# Substitutions in a minibinder against YbeY

The target is the endoribonuclease YbeY from Cyanobacteriota.

Target sequence: MQPVLECEIFVENASGLELPELAIAPWENHLQRWLPELTAALPPADGYELTLRFTTDAEIHNLNHQYRHKDQPTDVLSFAALEDNFASPLPPGEPLYLGDIIVSVETAQRQAQERQHSLQTELGWLVSHGLLHLLGWDHPDEARLIEMLDRQAVLLRNVQLIP

Starting binder sequence: MSDDDREVLAALFAVLVVAQYRYLQALAQRAGERRIERKRRRYERILEAAPRMSVDDARELVERYERRVARR

Computed backbone of the complex, before any changes:
């Protein structure tokens, strides 16, 4: 049995929408269950922290333009925070910050309708995708993208966001 | 200075700006005092380290940091 992974998950709803699909506790639970499944990608640490932020098209577009130099709509962004690995050692007991997953709820709503599945399912695909990118997964070609989508499907089934 | 070095320095600056953004957002949202302090320390550690980071270390960090994510 692997050691218990200490994870501090912060979920923020900055979308301006009050929807059941954006409830904080379920998303904290999903991420708590997903991180141990991805241990090979985690640097050794006493614990981990990450933030999930549900937001608007306006904010995510601004972040994409300002920090990634891309003036394009997007559905999810990940900002890795692995820079702590090159700075001074963390104090004992301080979690390693993994970074931020930022999701536009407005885009997720449109994509859920287009793909004919629930908003909750669409958010699952976006959040799991953002999590894999935080942990260093990438899809420079079609084969790598299929690998990411297969891994995401396993994560989503584990928390019953897809059948 | 090479074009590669300039690109790396620009991306390191973006990492610093994002760390500052995290700290300011925690303050604006009145996050718990412990969480605000952690964000501040992380920002300050990056400030101290960035001028001394090797180009190779910075390039590696930048490649992991600046991912745009779109679900397919």
């Amino acid at each position: 049995m692997q050691p218990v992974l200490e994870c501090e998950i912060f979920v923020e709803n900055a979308s301006g929408l009050e929807l059941p699909e954006l409830a904080i506790a379920p998303w904290e639970n999903h991420l708590q269950r997903w991180l141990p499944e991805l241990t090979a990608a985690l640097p050794p640490a006493d614990g981990y922290e990450l933030t999930l932020r549900f937001t608007t098209d306006a904010e995510i577009h601004n972040l994409n333009h300002q920090y990634r130099h891309k003036d394009q709509p997007t559905d999810v962004l990940s900002f890795a925070a692995l820079e702590d690995n090159f700075a001074s050692p963390l104090p004992p007991g301080e979690p390693l910050y993994l970074g931020d997953i930022i999701v536009s709820v407005e885009t997720a709503q449109r994509q859920a309708q287009e793909r004919q599945h629930s908003l909750q399912t669409e958010l699952g695909w976006l959040v799991s995708h953002g999590l894999l990118h935080l942990l260093g997964w990438d899809h420079p070609d079609e084969a790598r993208l299929i690998e990411m989508l297969d891994r995401q499907a396993v994560l989503l089934r584990n928390v019953q966001l897809i059948p | 200075m090479s074009d590669d070095d300039r690109e790396v320095l620009a991306a390191l600056f973006a990492v610093l700006v994002v760390a500052q953004y995290r700290y300011l957002q925690a303050l604006a949202q009145r996050a718990g005092e412990r969480r605000i302090e952690r964000k501040r320390r992380r920002y300050e550690r990056i400030l101290e380290a960035a001028p001394r980071m090797s180009v190779d270390d910075a390039r590696e960090l930048v490649e992991r940091y600046e991912r745009r994510v779109a679900r397919r």

All structures and outcomes described here are computed predictions, untested by experiment.

## Candidate 1

The starting design, the first template, had no reliably modelled binding position. It received I to A at position 46, Y to F at position 65 and R to A at position 68. The calculation disfavored this candidate. Its placement was also uncertain, so contacts offered no explanation.

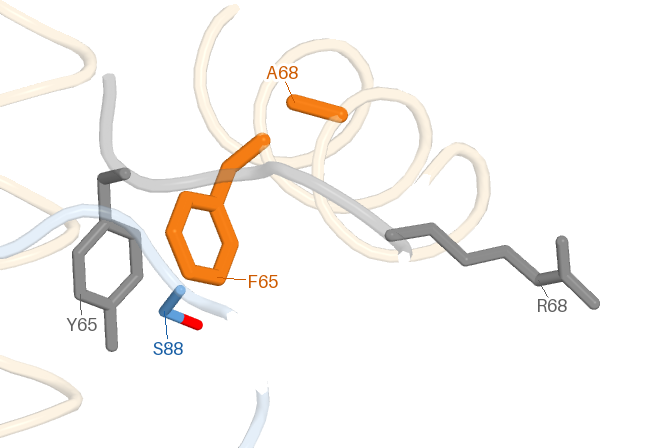
Positions 68 (R to A) and 65 (Y to F) near target S88, with the old binder overlaid on the new pose, old side chains gray, new ones orange and target residues blue. Each close-up shows one of several predicted models, with close polar atoms joined by dashes; only those that persist from model to model count as bonds in the text.

## Candidate 2

The same template took R to K at position 45 and R to P at position 71, neither with dependable contacts. The prediction was essentially unchanged. No clear binding mode emerged, and the template stayed.

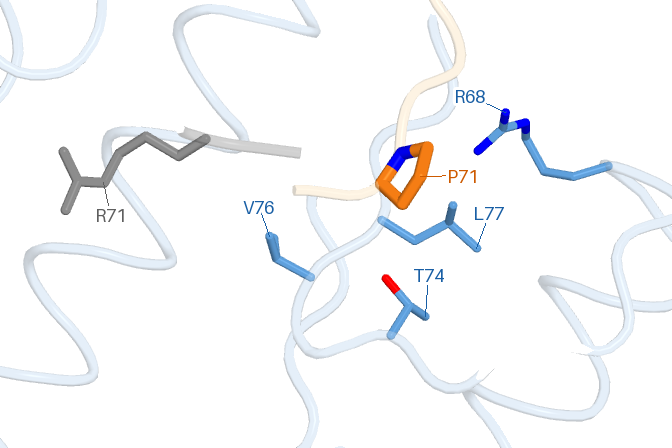
R to P at position 71 near target R68, T74, V76 and L77, with the old binder overlaid on the new pose.

## Candidate 3

Next came R to W at position 22 and R to L at position 72, again without established partners. The pair was expected to hurt and was dropped. With the binder still unplaced, the cause was unclear.

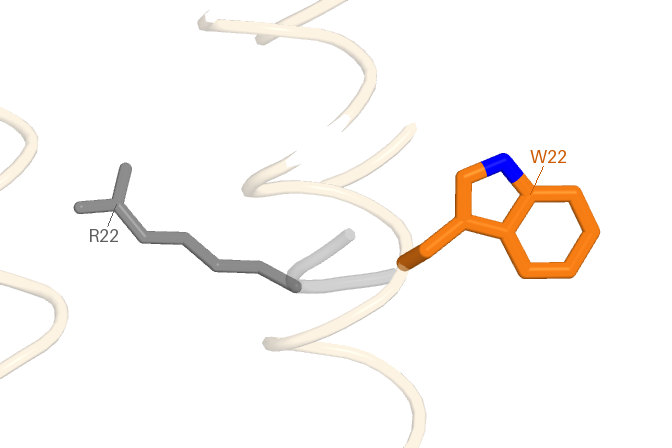
R to W at position 22, with the old binder overlaid on the new pose.

## Candidate 4

The still unplaced template received K to Q at position 39, in helix 2, and Y to F at position 65, in helix 3. Favored by the calculation, this became the template.

A defined complex appeared, with binder Q39 grazing target Y97 and binder F65 nestled against target Y67, F79 and L82. Losing a hydroxyl may have suited that hydrophobic patch, but F65 had not rescued candidate 1, and neither substitution was tested alone.

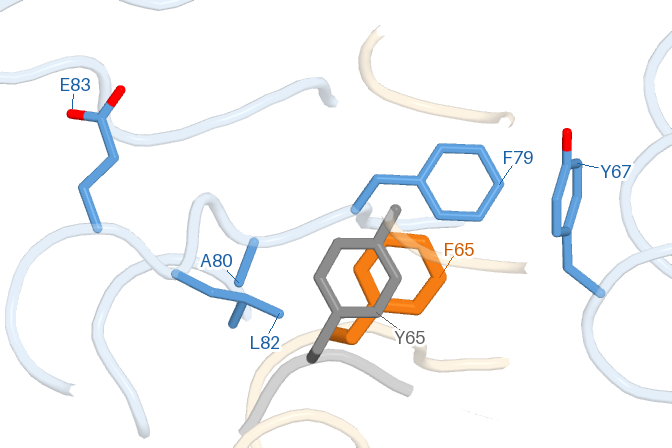
Y to F at position 65 near target Y67, F79 and L82.

## Candidate 5

V to S at position 17 altered a helix 1 residue resting against target Y67. It was expected to help and was carried forward. Serine kept that contact, while binder R67 newly met target D138. A smaller, polar side chain may have fitted better, though the local contacts gave no clear reason.

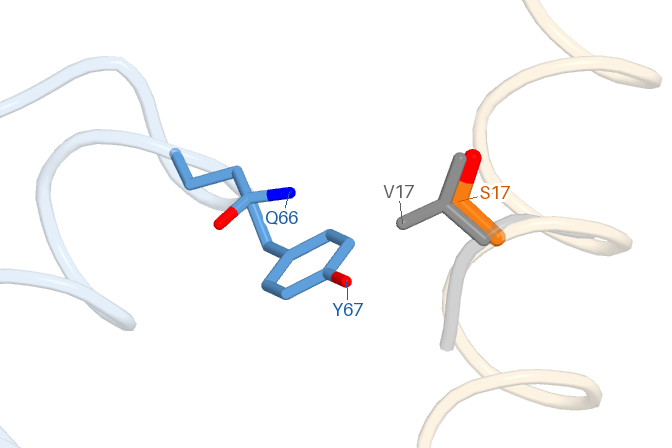
V to S at position 17 beside target Q66 and Y67.

## Candidate 6

This candidate combined R to G at position 38, R to V at position 42 and F to Y at position 65. Binder R38 had formed salt bridges with target E8 and E49, and binder R42 with target E49 and E83. Binder F65 had made a backbone hydrogen bond to target R68.

The calculation strongly disfavored the set. The binder lost its defined placement, plausibly because it had shed positive charges facing an acidic surface.

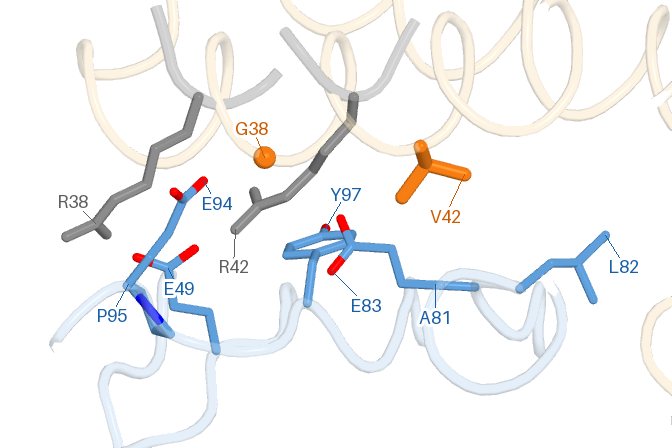
R to V at position 42 and R to G at position 38 near target E49, E83, P95 and Y97.

## Candidate 7

The substitutions were V to L at position 18 and R to A at position 68. The helix 1 valine had touched target Y67 and F79, and the loop arginine target R68 and L77. Strongly favored by the calculation, the pair entered the template.

Binder L18 retained its neighbors and added a backbone hydrogen bond to target Y67. Binder A68 lay against target R68 and F79 and bonded backbone to backbone with target S78. Binder S17 and Y21 also gained hydrogen bonds, to target Y67 and E59 respectively. Fuller hydrophobic packing and relief of arginine repulsion could both have contributed.

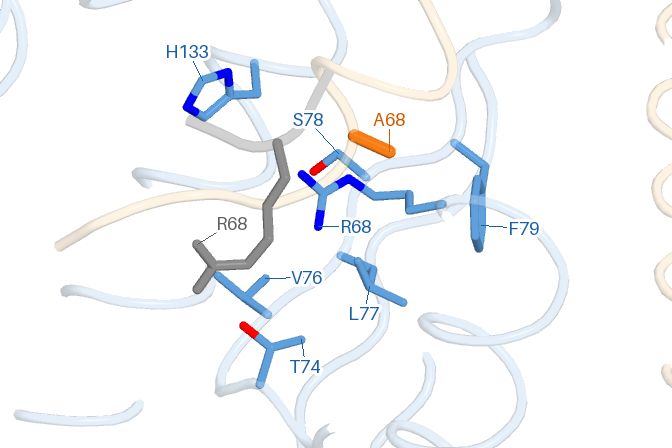
R to A at position 68 near target R68, L77, S78 and F79.

## Candidate 8

R to V at position 22 accompanied R to A at position 41. Binder R22 had hydrogen-bonded to the target backbone at F79 and A80 and formed a salt bridge with target D100, while binder R41 had paired with target E94.

These changes were expected to hurt greatly. Valine only brushed target Y97 and D100, and alanine had no lasting partner. A new salt bridge from binder R45 to target E83 apparently could not replace the lost polar interactions.

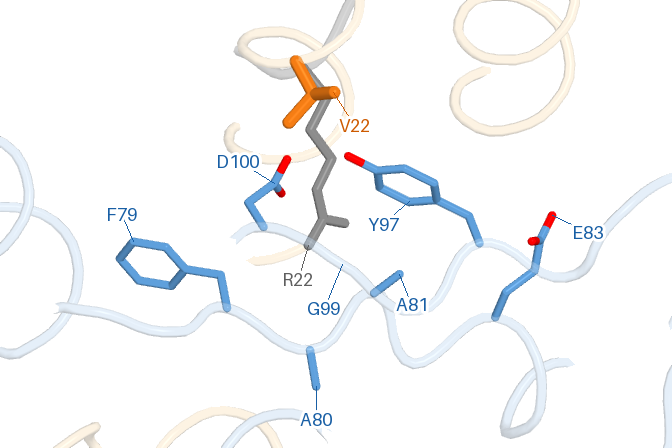
R to V at position 22 near target F79, A80, Y97 and D100.

## Candidate 9

L to A at position 18 shortened the side chain lying against target Y67 and F79. The calculation heavily disfavored it. Alanine reached only Y67, and neighboring binder residues lost contacts with target R53 and A80. This lone substitution suggested that leucine's bulk helped seat helix 1.

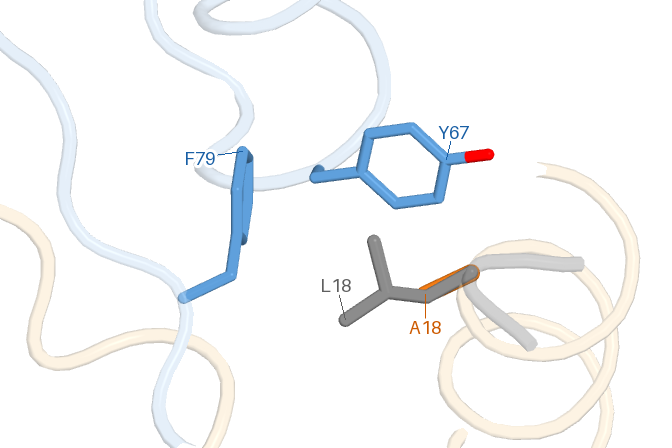
L to A at position 18 beside target Y67 and F79.

## Candidate 10

Y to L at position 21 was paired with R to E at position 41. The tyrosine had hydrogen-bonded to target R53 and E59 and touched L63; the arginine had bridged to target E94.

The combination was expected to hurt badly, and no reliable complex remained. Losing the ring, putting a negative charge near target E94, or both could have been responsible.

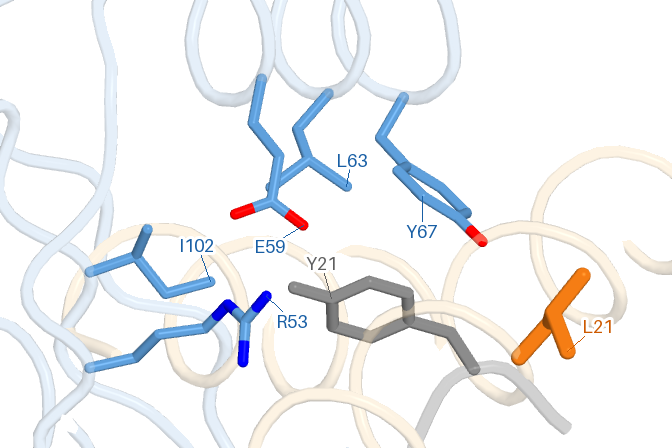
Y to L at position 21 near target R53, E59 and L63, with the variant overlaid on the template's pose.

## Candidate 11

Here R to M at position 42 joined F to Y at position 65. Binder R42 had engaged target E49, Y97 and the P95 backbone, while binder F65 had rested against target Y67, F79 and L82.

The calculation sharply disfavored this candidate, whose placement became uncertain. Methionine's inability to form the salt bridge, or a hydroxyl entering a hydrophobic patch, might explain it.

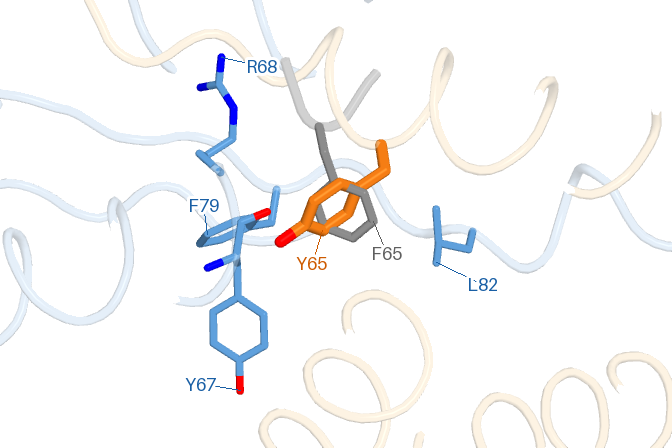
F to Y at position 65 near target Y67, R68, F79 and L82.

## Candidate 12

The template received I to L at position 46, A to W at position 68 and R to E at position 72. The isoleucine had touched target E83 and F86, the alanine had contacted target R68, S78 and F79, and the arginine had sat near the similarly charged target R115.

Together they were expected to hurt. Leucine kept the same partners and glutamate skimmed target H139, but tryptophan traded alanine's contacts for target A80. Backbone bonds to target S78 and V76 vanished, suggesting that the bulky ring displaced the binder's tail.

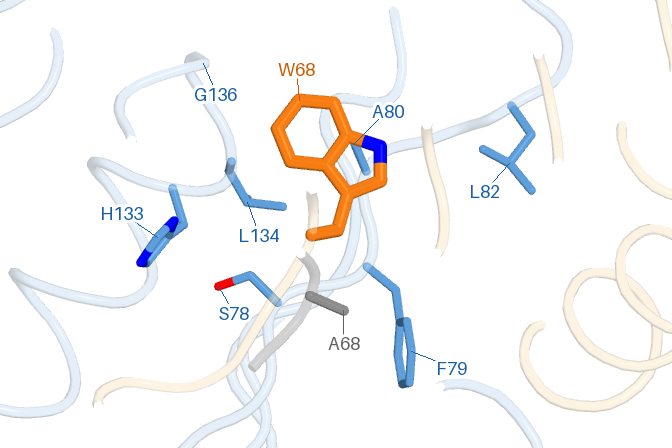
A to W at position 68 near target S78, F79 and A80.

## Candidate 13

V to I at position 15 enlarged a helix 1 residue that scarcely reached target L82. The calculation was indifferent, so the template stood. Isoleucine met target E83, a gain perhaps offset by contacts lost elsewhere with target F10 and V76.

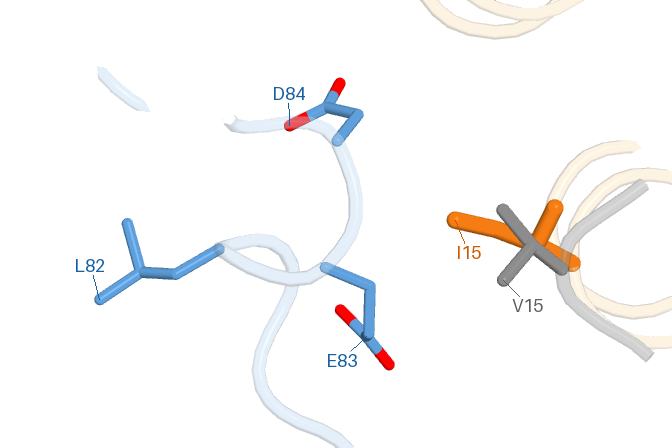
V to I at position 15 near target L82, E83 and D84.

## Candidate 14

R to Y at position 42 came with A to R at position 70. Binder R42 had contacted target E49, P95 and Y97; binder A70 had touched target H129 and bonded to the target backbone at V76.

This pair was strongly disfavored by the calculation. The binder shifted, with tyrosine against target A81, E83 and Y97 and the new arginine against target H139. The E49 salt bridge from position 42 disappeared, as did binder R22's bonds to the target backbone, probably outweighing the gains.

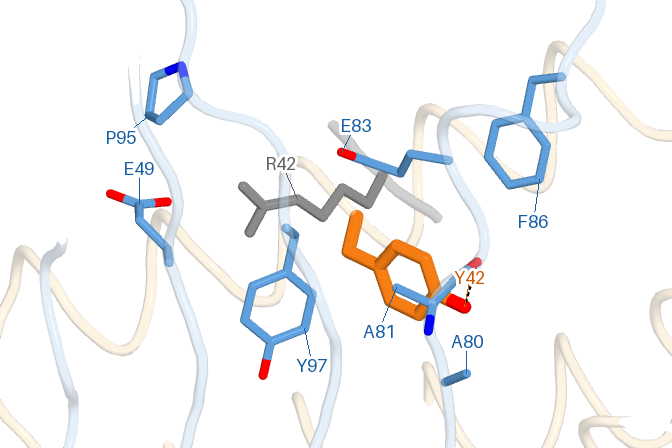
R to Y at position 42 near target E49, A81, E83 and Y97.

## Candidate 15

This candidate carried Y to F at position 21, G to P at position 32 and R to Y at position 71. Binder Y21 had hydrogen-bonded to target R53 and E59. In the binder's loops, G32 had lacked a steady partner and R71 had only grazed target H129 and H139.

The set was expected to help and became the template. Phenylalanine lay against target R53, E59 and L63 without those hydrogen bonds, and proline met target F10. Binder Y71 settled among target W125, L126, H129 and L149, adding a backbone hydrogen bond to target D75. New nonpolar packing was a plausible reason, although individual contributions were unresolved.

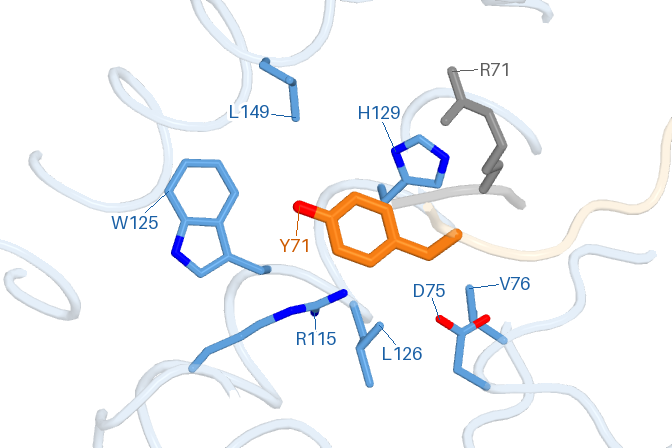
R to Y at position 71 near target D75, W125, L126, H129 and L149.

## Candidate 16

R to V at position 42 was combined with R to W at position 72. Binder R42 had still engaged target E49, P95 and Y97, whereas binder R72 had hardly reached target R115.

The pair was expected to hurt severely. Valine touched only target E83, tryptophan met target L149, and helix 1 lost its hydrogen bonds to target Y67. Removing R42 was again a likely cause, though never tested alone.

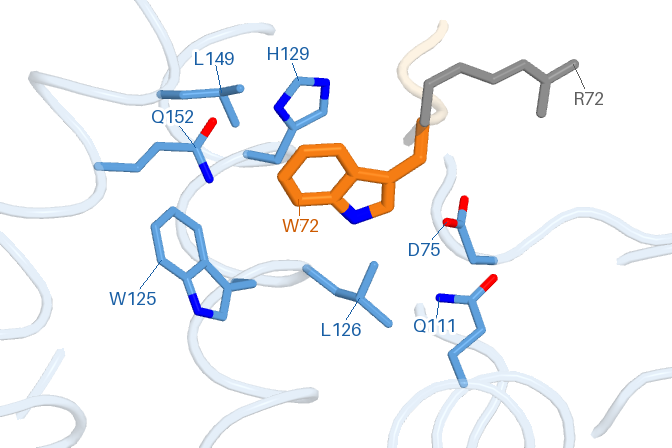
R to W at position 72 near target W125, L126, H129 and L149.

## The resulting design

Candidate 15 was the best overall, strongly favored over the start and with a confidently predicted interface. It accumulated the substitutions of candidates 4, 5, 7 and 15.

Final binder sequence: MSDDDREVLAALFAVLSLAQFRYLQALAQRAPERRIERQRRRYERILEAAPRMSVDDARELVERFERAVAYR

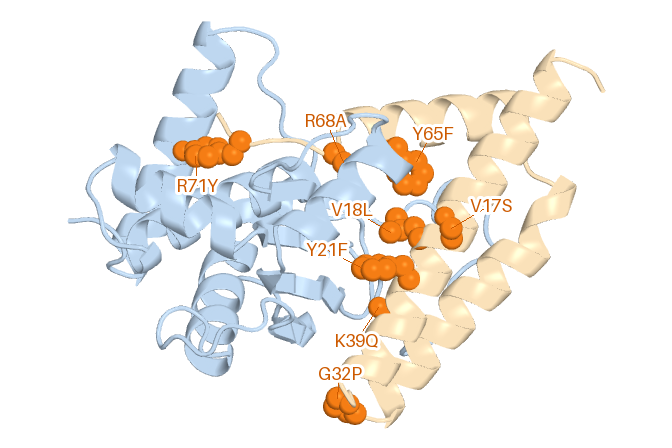
The final complex, with the target pale blue, the binder pale orange and side chains differing from the start as orange spheres.

## What the predictions favored against YbeY

The predictions favored arginines facing the target's acidic residues: binder R22 at target D100, and binder R34, R35, R38, R41 and R42 along target E8, E12, E49 and E94. Around target Y67 and F79, they favored a binder with leucine at 18, phenylalanine at 65 and small residues at 17 and 68. As a group, binder F21, P32 and Y71 suited the surfaces around target L63, F10 and W125, respectively.

The clearest change to avoid was shrinking binder L18 to alanine. Evidence from combined substitutions also argued against removing the binder's arginines at 22, 38, 41 or 42, losing the ring at 21, restoring tyrosine at 65, or placing a bulky side chain at 68.